Researcher: The target is a DUF2442 domain-containing protein from Bacillota. What site does the minibinder occupy?

Target sequence: MESNLIPDKVKEYFIKGPRKIKNIIPNDDYTLTIVFDNEEIRLYDMSNSLFGVFEVLKDIDRFKQVFIDESGNIAWDIDKNVDSTIVWNNRIDICRDSAYMDSVQKTPGV

Starting binder: NSNKRRSELSKDEKIEAGILAFLIYKILKKHNFPPSETRYSRLEAMTLKELRRMFRMVLKLEQ

Predicted complex (target, then binder):
């Protein structure tokens, strides 16, 4: 793979070992407070990203139903009565590494 | 190109697979692909060979 296509920040993150999400707290302003496995706390701001596939999350009650899925990523189900293991379009997820790299640190880890 | 299972990958190959899945996800999300195409758990299940092929395909969106 040509290394000039991959930002150094991304390489360093994966080489050092990617973080795992321990907890997610949804806030009323369309941000997520995320606690990582090293006790680092970061703020992930989605307030300017609620378009395209994320548009349904403009409903704050739906946004607040965020969970950590079985693979450790951030997820929402669009319709709680639909089985997302069968209807793949029913789930929205966010790569945990993308959430880490695009968030703002609030509390340093250990 | 290896058809190895993800558990059989070397440390460097696991790092590459993580990077590729991440970059593919970011490109697809940027271009508003539907959840079935951008669902990250699907990318995490792919082999390194599949990730390499898919990365080459999605890079065309950035050209």
């Amino acid at each position: 793979m040509e290394s000039n296509l991959i930002p150094d920040k991304v390489k360093e993150y994966f080489i050092k070992g990617p973080r795992k999400i321990k907890n997610i707290i949804p806030n009323d302003d369309y941000t997520l407070t995320i606690v990582f496995d090293n006790e680092e706390i970061r703020l992930y701001d989605m307030s300017n990203s609620l378009f395209g596939v994320f548009e349904v999350l403009k409903d704050i009650d739906r946004f607040k139903q965020v969970f950590i899925d079985e693979s450790g990523n951030i997820a929402w189900d669009i319709d709680k009565n639909v089985d997302s293991t069968i209807v793949w379009n029913n789930r929205i997820d966010i790569c945990r590494d993308s959430a880490y790299m695009d968030s703002v640190q609030k509390t340093p880890g250990v | 190109n290896s058809n190895k299972r993800r558990s059989e990958l070397s440390k460097d190959e696991k790092i590459e697979a993580g990077i590729l899945a991440f970059l593919i996800y970011k490109i697809l999300k940027k271009h508003n692909f539907p959840p079935s195409e951008t669902r990250y758990s699907r990318l995490e299940a792919m082999t390194l060979k599949e990730l390499r092929r898919m990365f080459r395909m999605v890079l065309k969106l950035e050209q």

Modeller: All structures and effects on binding here are computed, not measured. The site combines a hydrophobic patch around target I6, V10 and F14, a more polar stretch from W88 to D102, and the pair V53 and F54. The binder's first helix lays I15, I19, F22 and L23 across the patch. The following loop and second helix meet target W88, N89, D93 and R96.

Researcher: What does the first step, F22W/R39M/Y40I, do?

Modeller: It is predicted to be strongly deleterious, so the starting binder remains the working design. Binder W22 and I40 keep their predecessors' partners, but M39 loses arginine's hydrogen bond to the target S84 backbone. Hydrogen bonds from binder K26 to target S98 and from the binder S36 backbone to target N89 also disappear. No single substitution can be blamed.

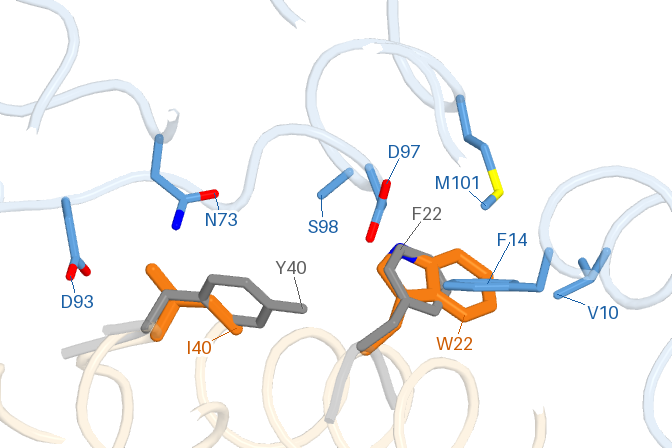
F22W and Y40I, old side chains gray and new ones orange, with target residues including F14, N73 and D93 in blue. Dashes in these pictures mark polar contacts in a single prediction; only those that persist from model to model count as bonds in the text.

Researcher: And S36A, in the binder's loop?

Modeller: This is predicted to be beneficial and is kept. Alanine gives up serine's side-chain hydrogen bond to target N89, retains the backbone one, and nestles against W88 and N89. A small nonpolar group may suit that surface in this design, although binder S41 loses its backbone bond to target D93.

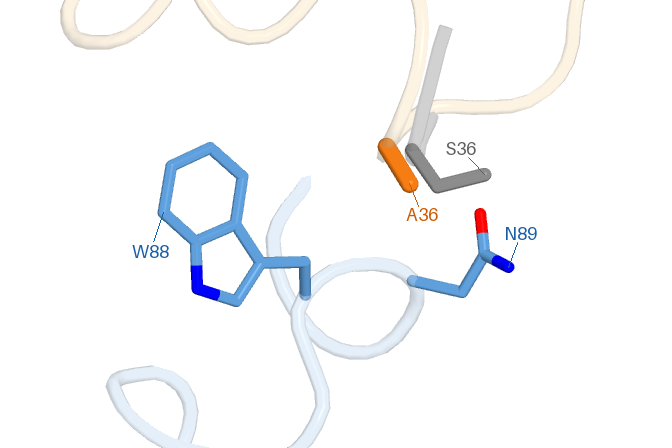
S36A beside target W88 and N89.

Researcher: What about R5P?

Modeller: It is predicted to be neutral and is not adopted. Neither residue makes lasting contact with the target from this loop near the binder's N-terminus.

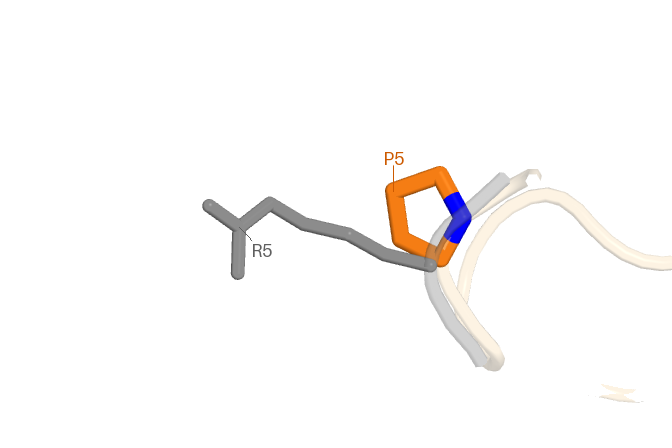
R5P, with no target residue near enough to draw.

Researcher: How does R39L fare?

Modeller: It is computed to be unfavorable, so arginine stays. Leucine lies against target R91 and D93 but loses W88 and the S84 hydrogen bond, and binder A36 loses its W88 contact and backbone bond to N89. Arginine's reach and hydrogen bonding seem to outweigh the cost of sitting near the positive target R91.

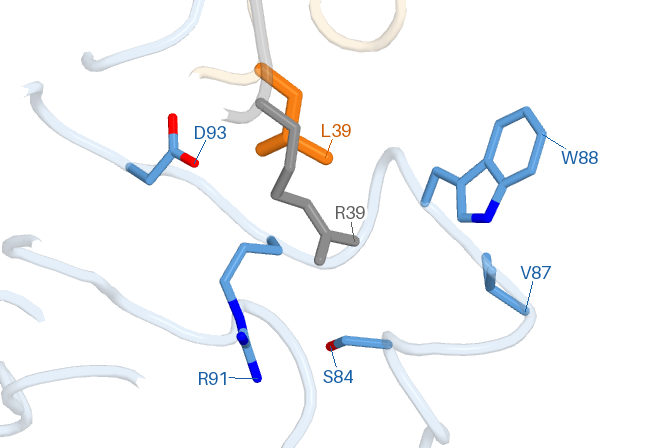
R39L with target S84, W88, R91 and D93.

Researcher: What happens with L20Y/R39W/L59V?

Modeller: The combination is predicted to be neutral and is left aside. Binder W39 only grazes target D93, losing arginine's contacts. However, Y20 in the first helix gains a hydrogen bond to the target E2 backbone, and V59 in the third sits more fully against target L5. Gains may offset losses, but the step does not separate them.

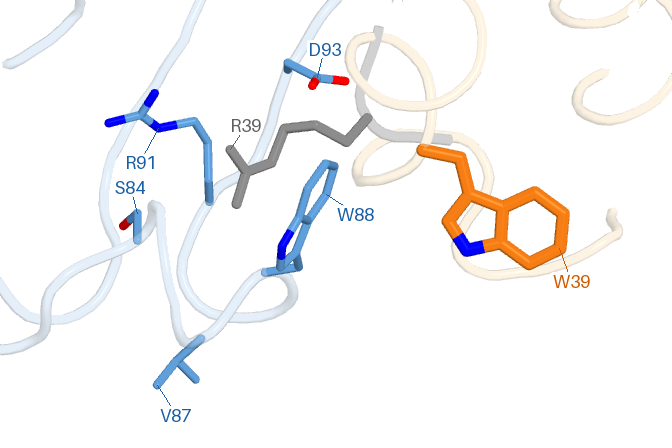
R39W with target S84, W88, R91 and D93.

Researcher: And K29M/A36V/E44Y?

Modeller: That set is predicted to be deleterious and is dropped. Binder M29 still meets target F54, but V36 loses N89, including the backbone hydrogen bond. Y44 trades a salt bridge with target R96 for contact with S71. Either polar loss could contribute.

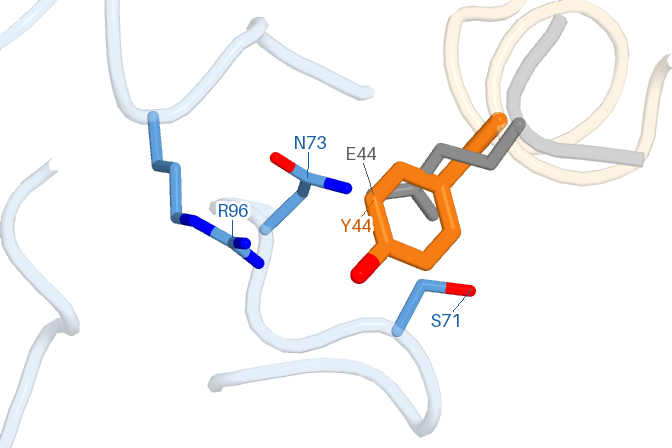
E44Y near target S71, N73 and R96.

Researcher: What does K29R do in the first helix?

Modeller: It is computed to be favorable and joins the working design. Arginine keeps the positive charge and rests against target F54 just as lysine does, so the contacts at this step do not explain the gain.

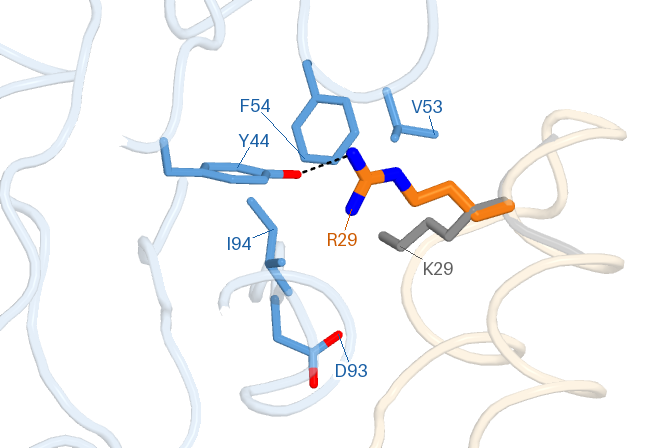
K29R with target residues including V53, F54 and D93.

Researcher: How about S41D/L43I/L51R?

Modeller: Together they are predicted to be beneficial, and all are carried forward. In the second helix, binder S41 only brushes target S71 and D93, whereas D41 leans on W88, despite the like charge of D93 nearby. Binder R39 also gains contact with D93. Positions 43 and 51 have no persistent target contact before or after, but that does not establish D41 as the cause.

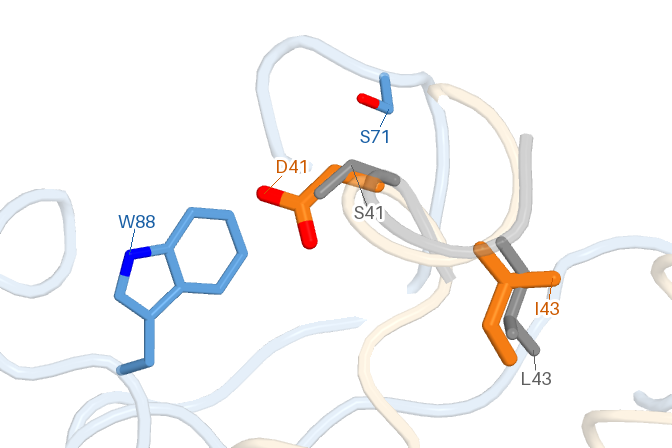
S41D and L43I with target S71 and W88.

Researcher: What comes of L23Y/Y25W/K26H, all in the first helix?

Modeller: This step is computed to be unfavorable and is discarded. The larger rings add contacts, binder Y23 with target V10 and W25 with S98. But H26 loses lysine's hydrogen bond to target S98 and salt bridge with D102. Binder R29, which in the working design now bonds to both the backbone and side chain of target D93, loses those links too. The extra packing apparently fails to repay the polar losses.

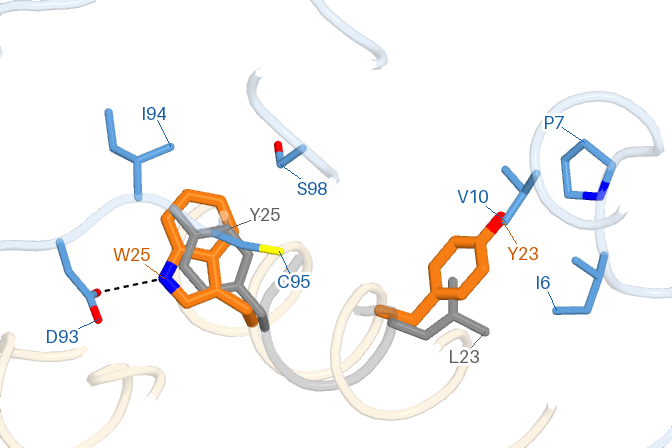
Y25W and L23Y with target residues including I6, V10, D93 and S98.

Researcher: And R29N?

Modeller: It is predicted to be deleterious, and arginine remains. Asparagine hardly reaches target F54 and makes neither the salt bridge nor the backbone hydrogen bond with D93. That suggests a need for length and positive charge here.

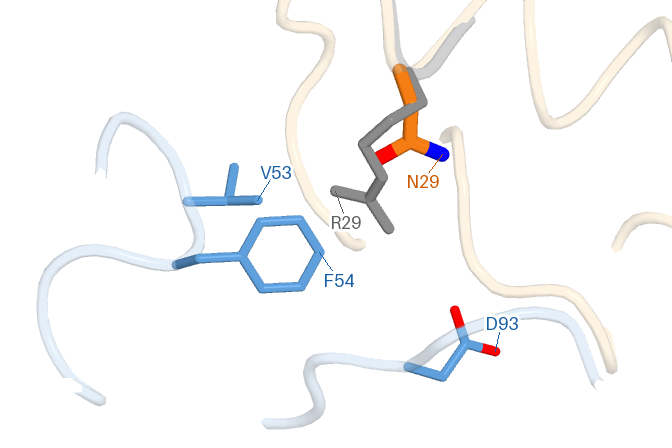
R29N near target V53, F54 and D93.

Researcher: What is the effect of I19L/P35A/F55L?

Modeller: It is computed to be unfavorable, leaving the working design unchanged. Binder L19 keeps target I6 and F14 but loses V10 and K11, perhaps because leucine branches differently. A35 exchanges proline's packing against target V53 and N89 for a backbone hydrogen bond to N89, while L55 newly touches target M1. Their separate effects are unresolved.

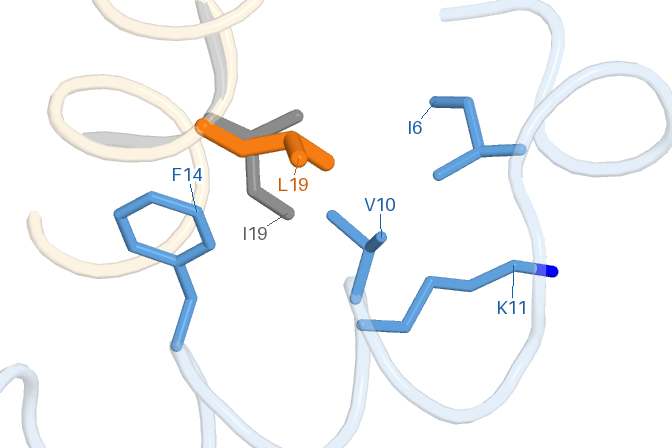
I19L among target I6, V10, K11 and F14.

Researcher: What about R39Y?

Modeller: Tyrosine is predicted to be deleterious and is not kept. Binder R39 now hydrogen-bonds to the backbones of target S84 and W88 and lies along W88, R91 and D93. Tyrosine merely skims D93, and binder R29 loses its salt bridge there. A rigid ring probably cannot follow arginine's path to those backbone groups.

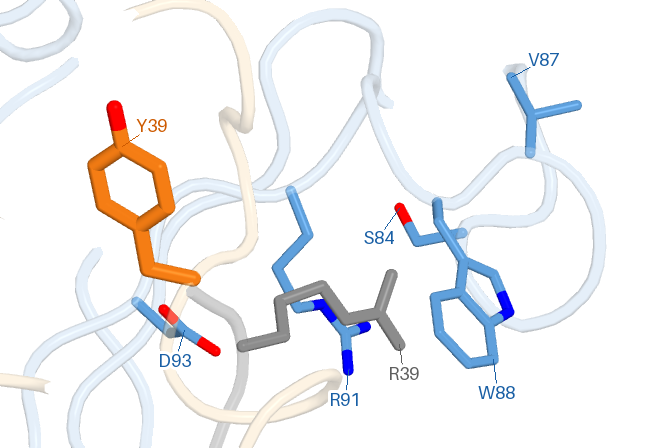
R39Y with target S84, W88, R91 and D93.

Researcher: How does D41L turn out?

Modeller: It is computed to be unfavorable, so aspartate stays. Leucine retains the contact with target W88 and removes the like charge near D93, so its own contacts do not explain the result. The cost may be indirect, since binder R39 loses contact with target D93 and binder Y40 loses a hydrogen bond to target D97.

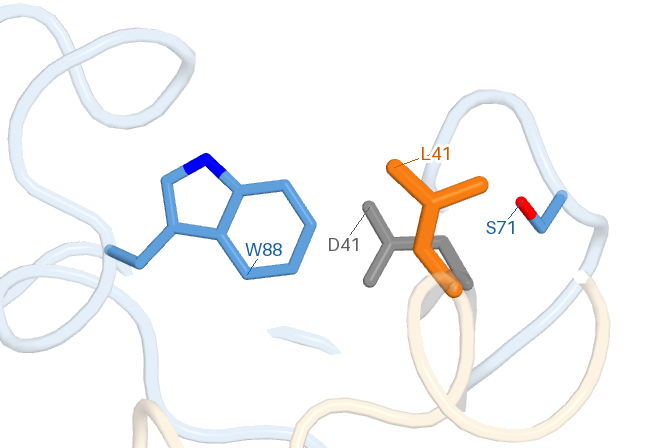
D41L beside target S71 and W88.

Researcher: And R29K/A36S/K49S?

Modeller: These are predicted to be neutral together and are not taken up. Binder K29 loses target F54 but preserves the salt bridge and backbone bond with D93, suggesting that lysine can serve in this setting. S36 trades packing for a side-chain hydrogen bond to target N89, and position 49 has no stable target contact either way.

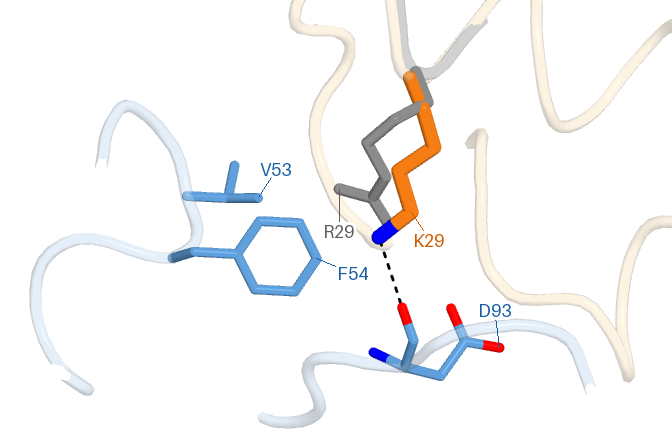
R29K near target V53, F54 and D93.

Researcher: What does A36S do alone?

Modeller: It too is predicted to be neutral, and alanine is retained. Serine keeps the backbone bond to target N89 and replaces packing against W88 and N89 with a hydroxyl bond to N89. Alanine's earlier advantage therefore seems to depend on the surrounding sequence.

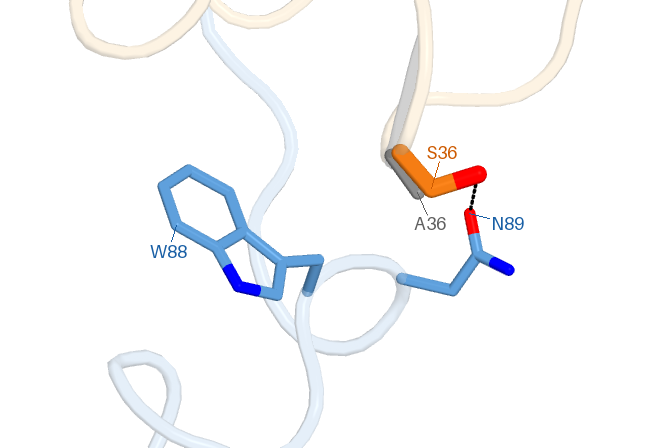
A36S beside target W88 and N89.

Researcher: What happens with I19F/R39Y/E44Y?

Modeller: This is predicted to be strongly deleterious and is rejected. The binder cannot be placed reliably on the target, so its new contacts are unknown. The residues replaced supply hydrophobic packing, backbone hydrogen bonds and the salt bridge to target R96, and disturbing those separate anchors at once may be too much.

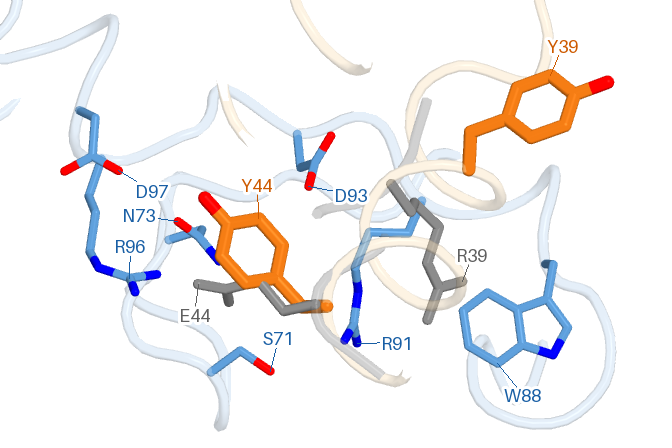
R39Y and E44Y laid onto the earlier design's pose, with target residues including W88, R91, D93 and R96.

Researcher: And I19F by itself?

Modeller: It is computed to be unfavorable, though less so than the combination, and isoleucine stays. Like leucine, phenylalanine holds on to target I6 and F14 but loses V10 and K11. Shape appears to matter more here than hydrophobic bulk.

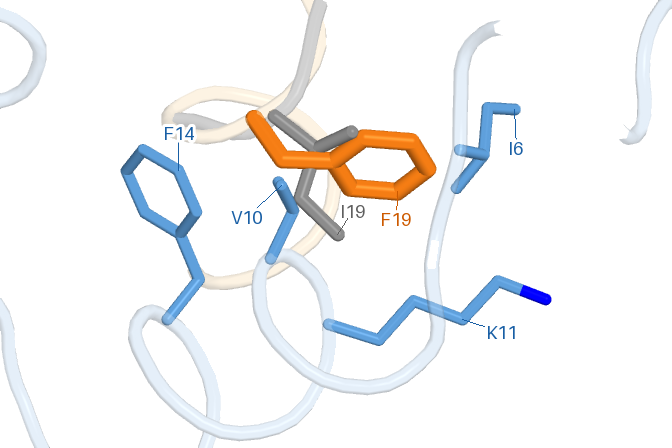
I19F among target I6, V10, K11 and F14.

Researcher: What about P35L in the loop?

Modeller: The change is predicted to be neutral and is not adopted. Leucine keeps target V53 and N89 and adds I92. That may be balanced by lost hydrogen bonds from binder A36 and Y40 to target N89 and D97, and by binder R39 parting from target D93.

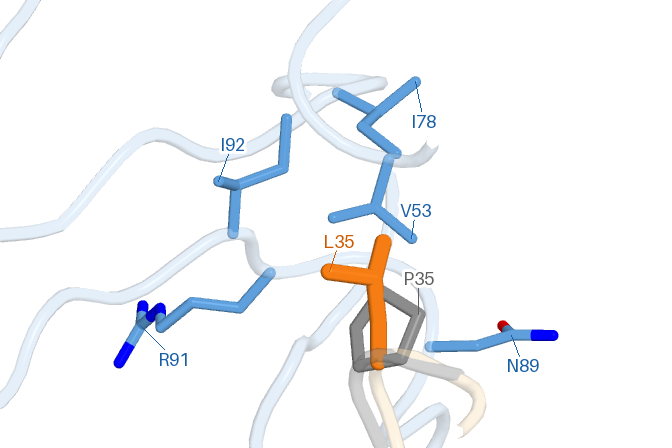
P35L with target residues including V53, N89 and I92.

Researcher: Which design comes out best overall?

Modeller: The one carrying K29R/S36A/S41D/L43I/L51R. It is computed to be far more favorable than the start, with a confidently predicted interface.

Final binder: NSNKRRSELSKDEKIEAGILAFLIYKILRKHNFPPAETRYDRIEAMTLKERRRMFRMVLKLEQ

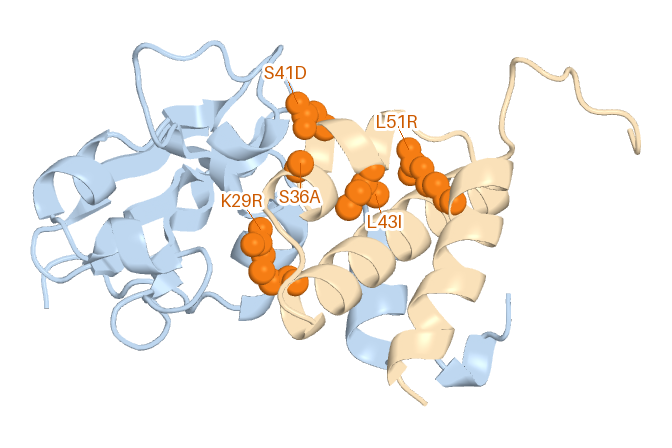
The final complex, with the target pale blue, the binder pale orange and side chains that differ from the start as orange spheres.

Researcher: So what does this target want from a binder?

Modeller: The predictions favor a hydrophobic helix face, binder I15, I19, F22 and L23, over the patch around target F14, with isoleucine the best fit tried at 19. Along the same helix, binder Y25 meets target D93 to C95 and K26 pairs with target D102. Position 29 favors a long, positive side chain near target F54 and D93.

In the binder's loop, proline or leucine serves at 35 and a small residue, alanine or serine, at 36. Arginine is favored at 39, where it reaches the backbone of target S84 and W88. In the second helix, the best design has Y40 bonding to target D93 and D97, aspartate rather than leucine at 41 against target W88, and E44 paired with target R96.

The predictions argue against shortening binder 29 to asparagine, putting phenylalanine at 19, or trading several polar anchors for hydrophobic or aromatic residues. They also caution against removing a charge merely because a like charge is nearby: leucine is computed to be unfavorable at both 39 and 41.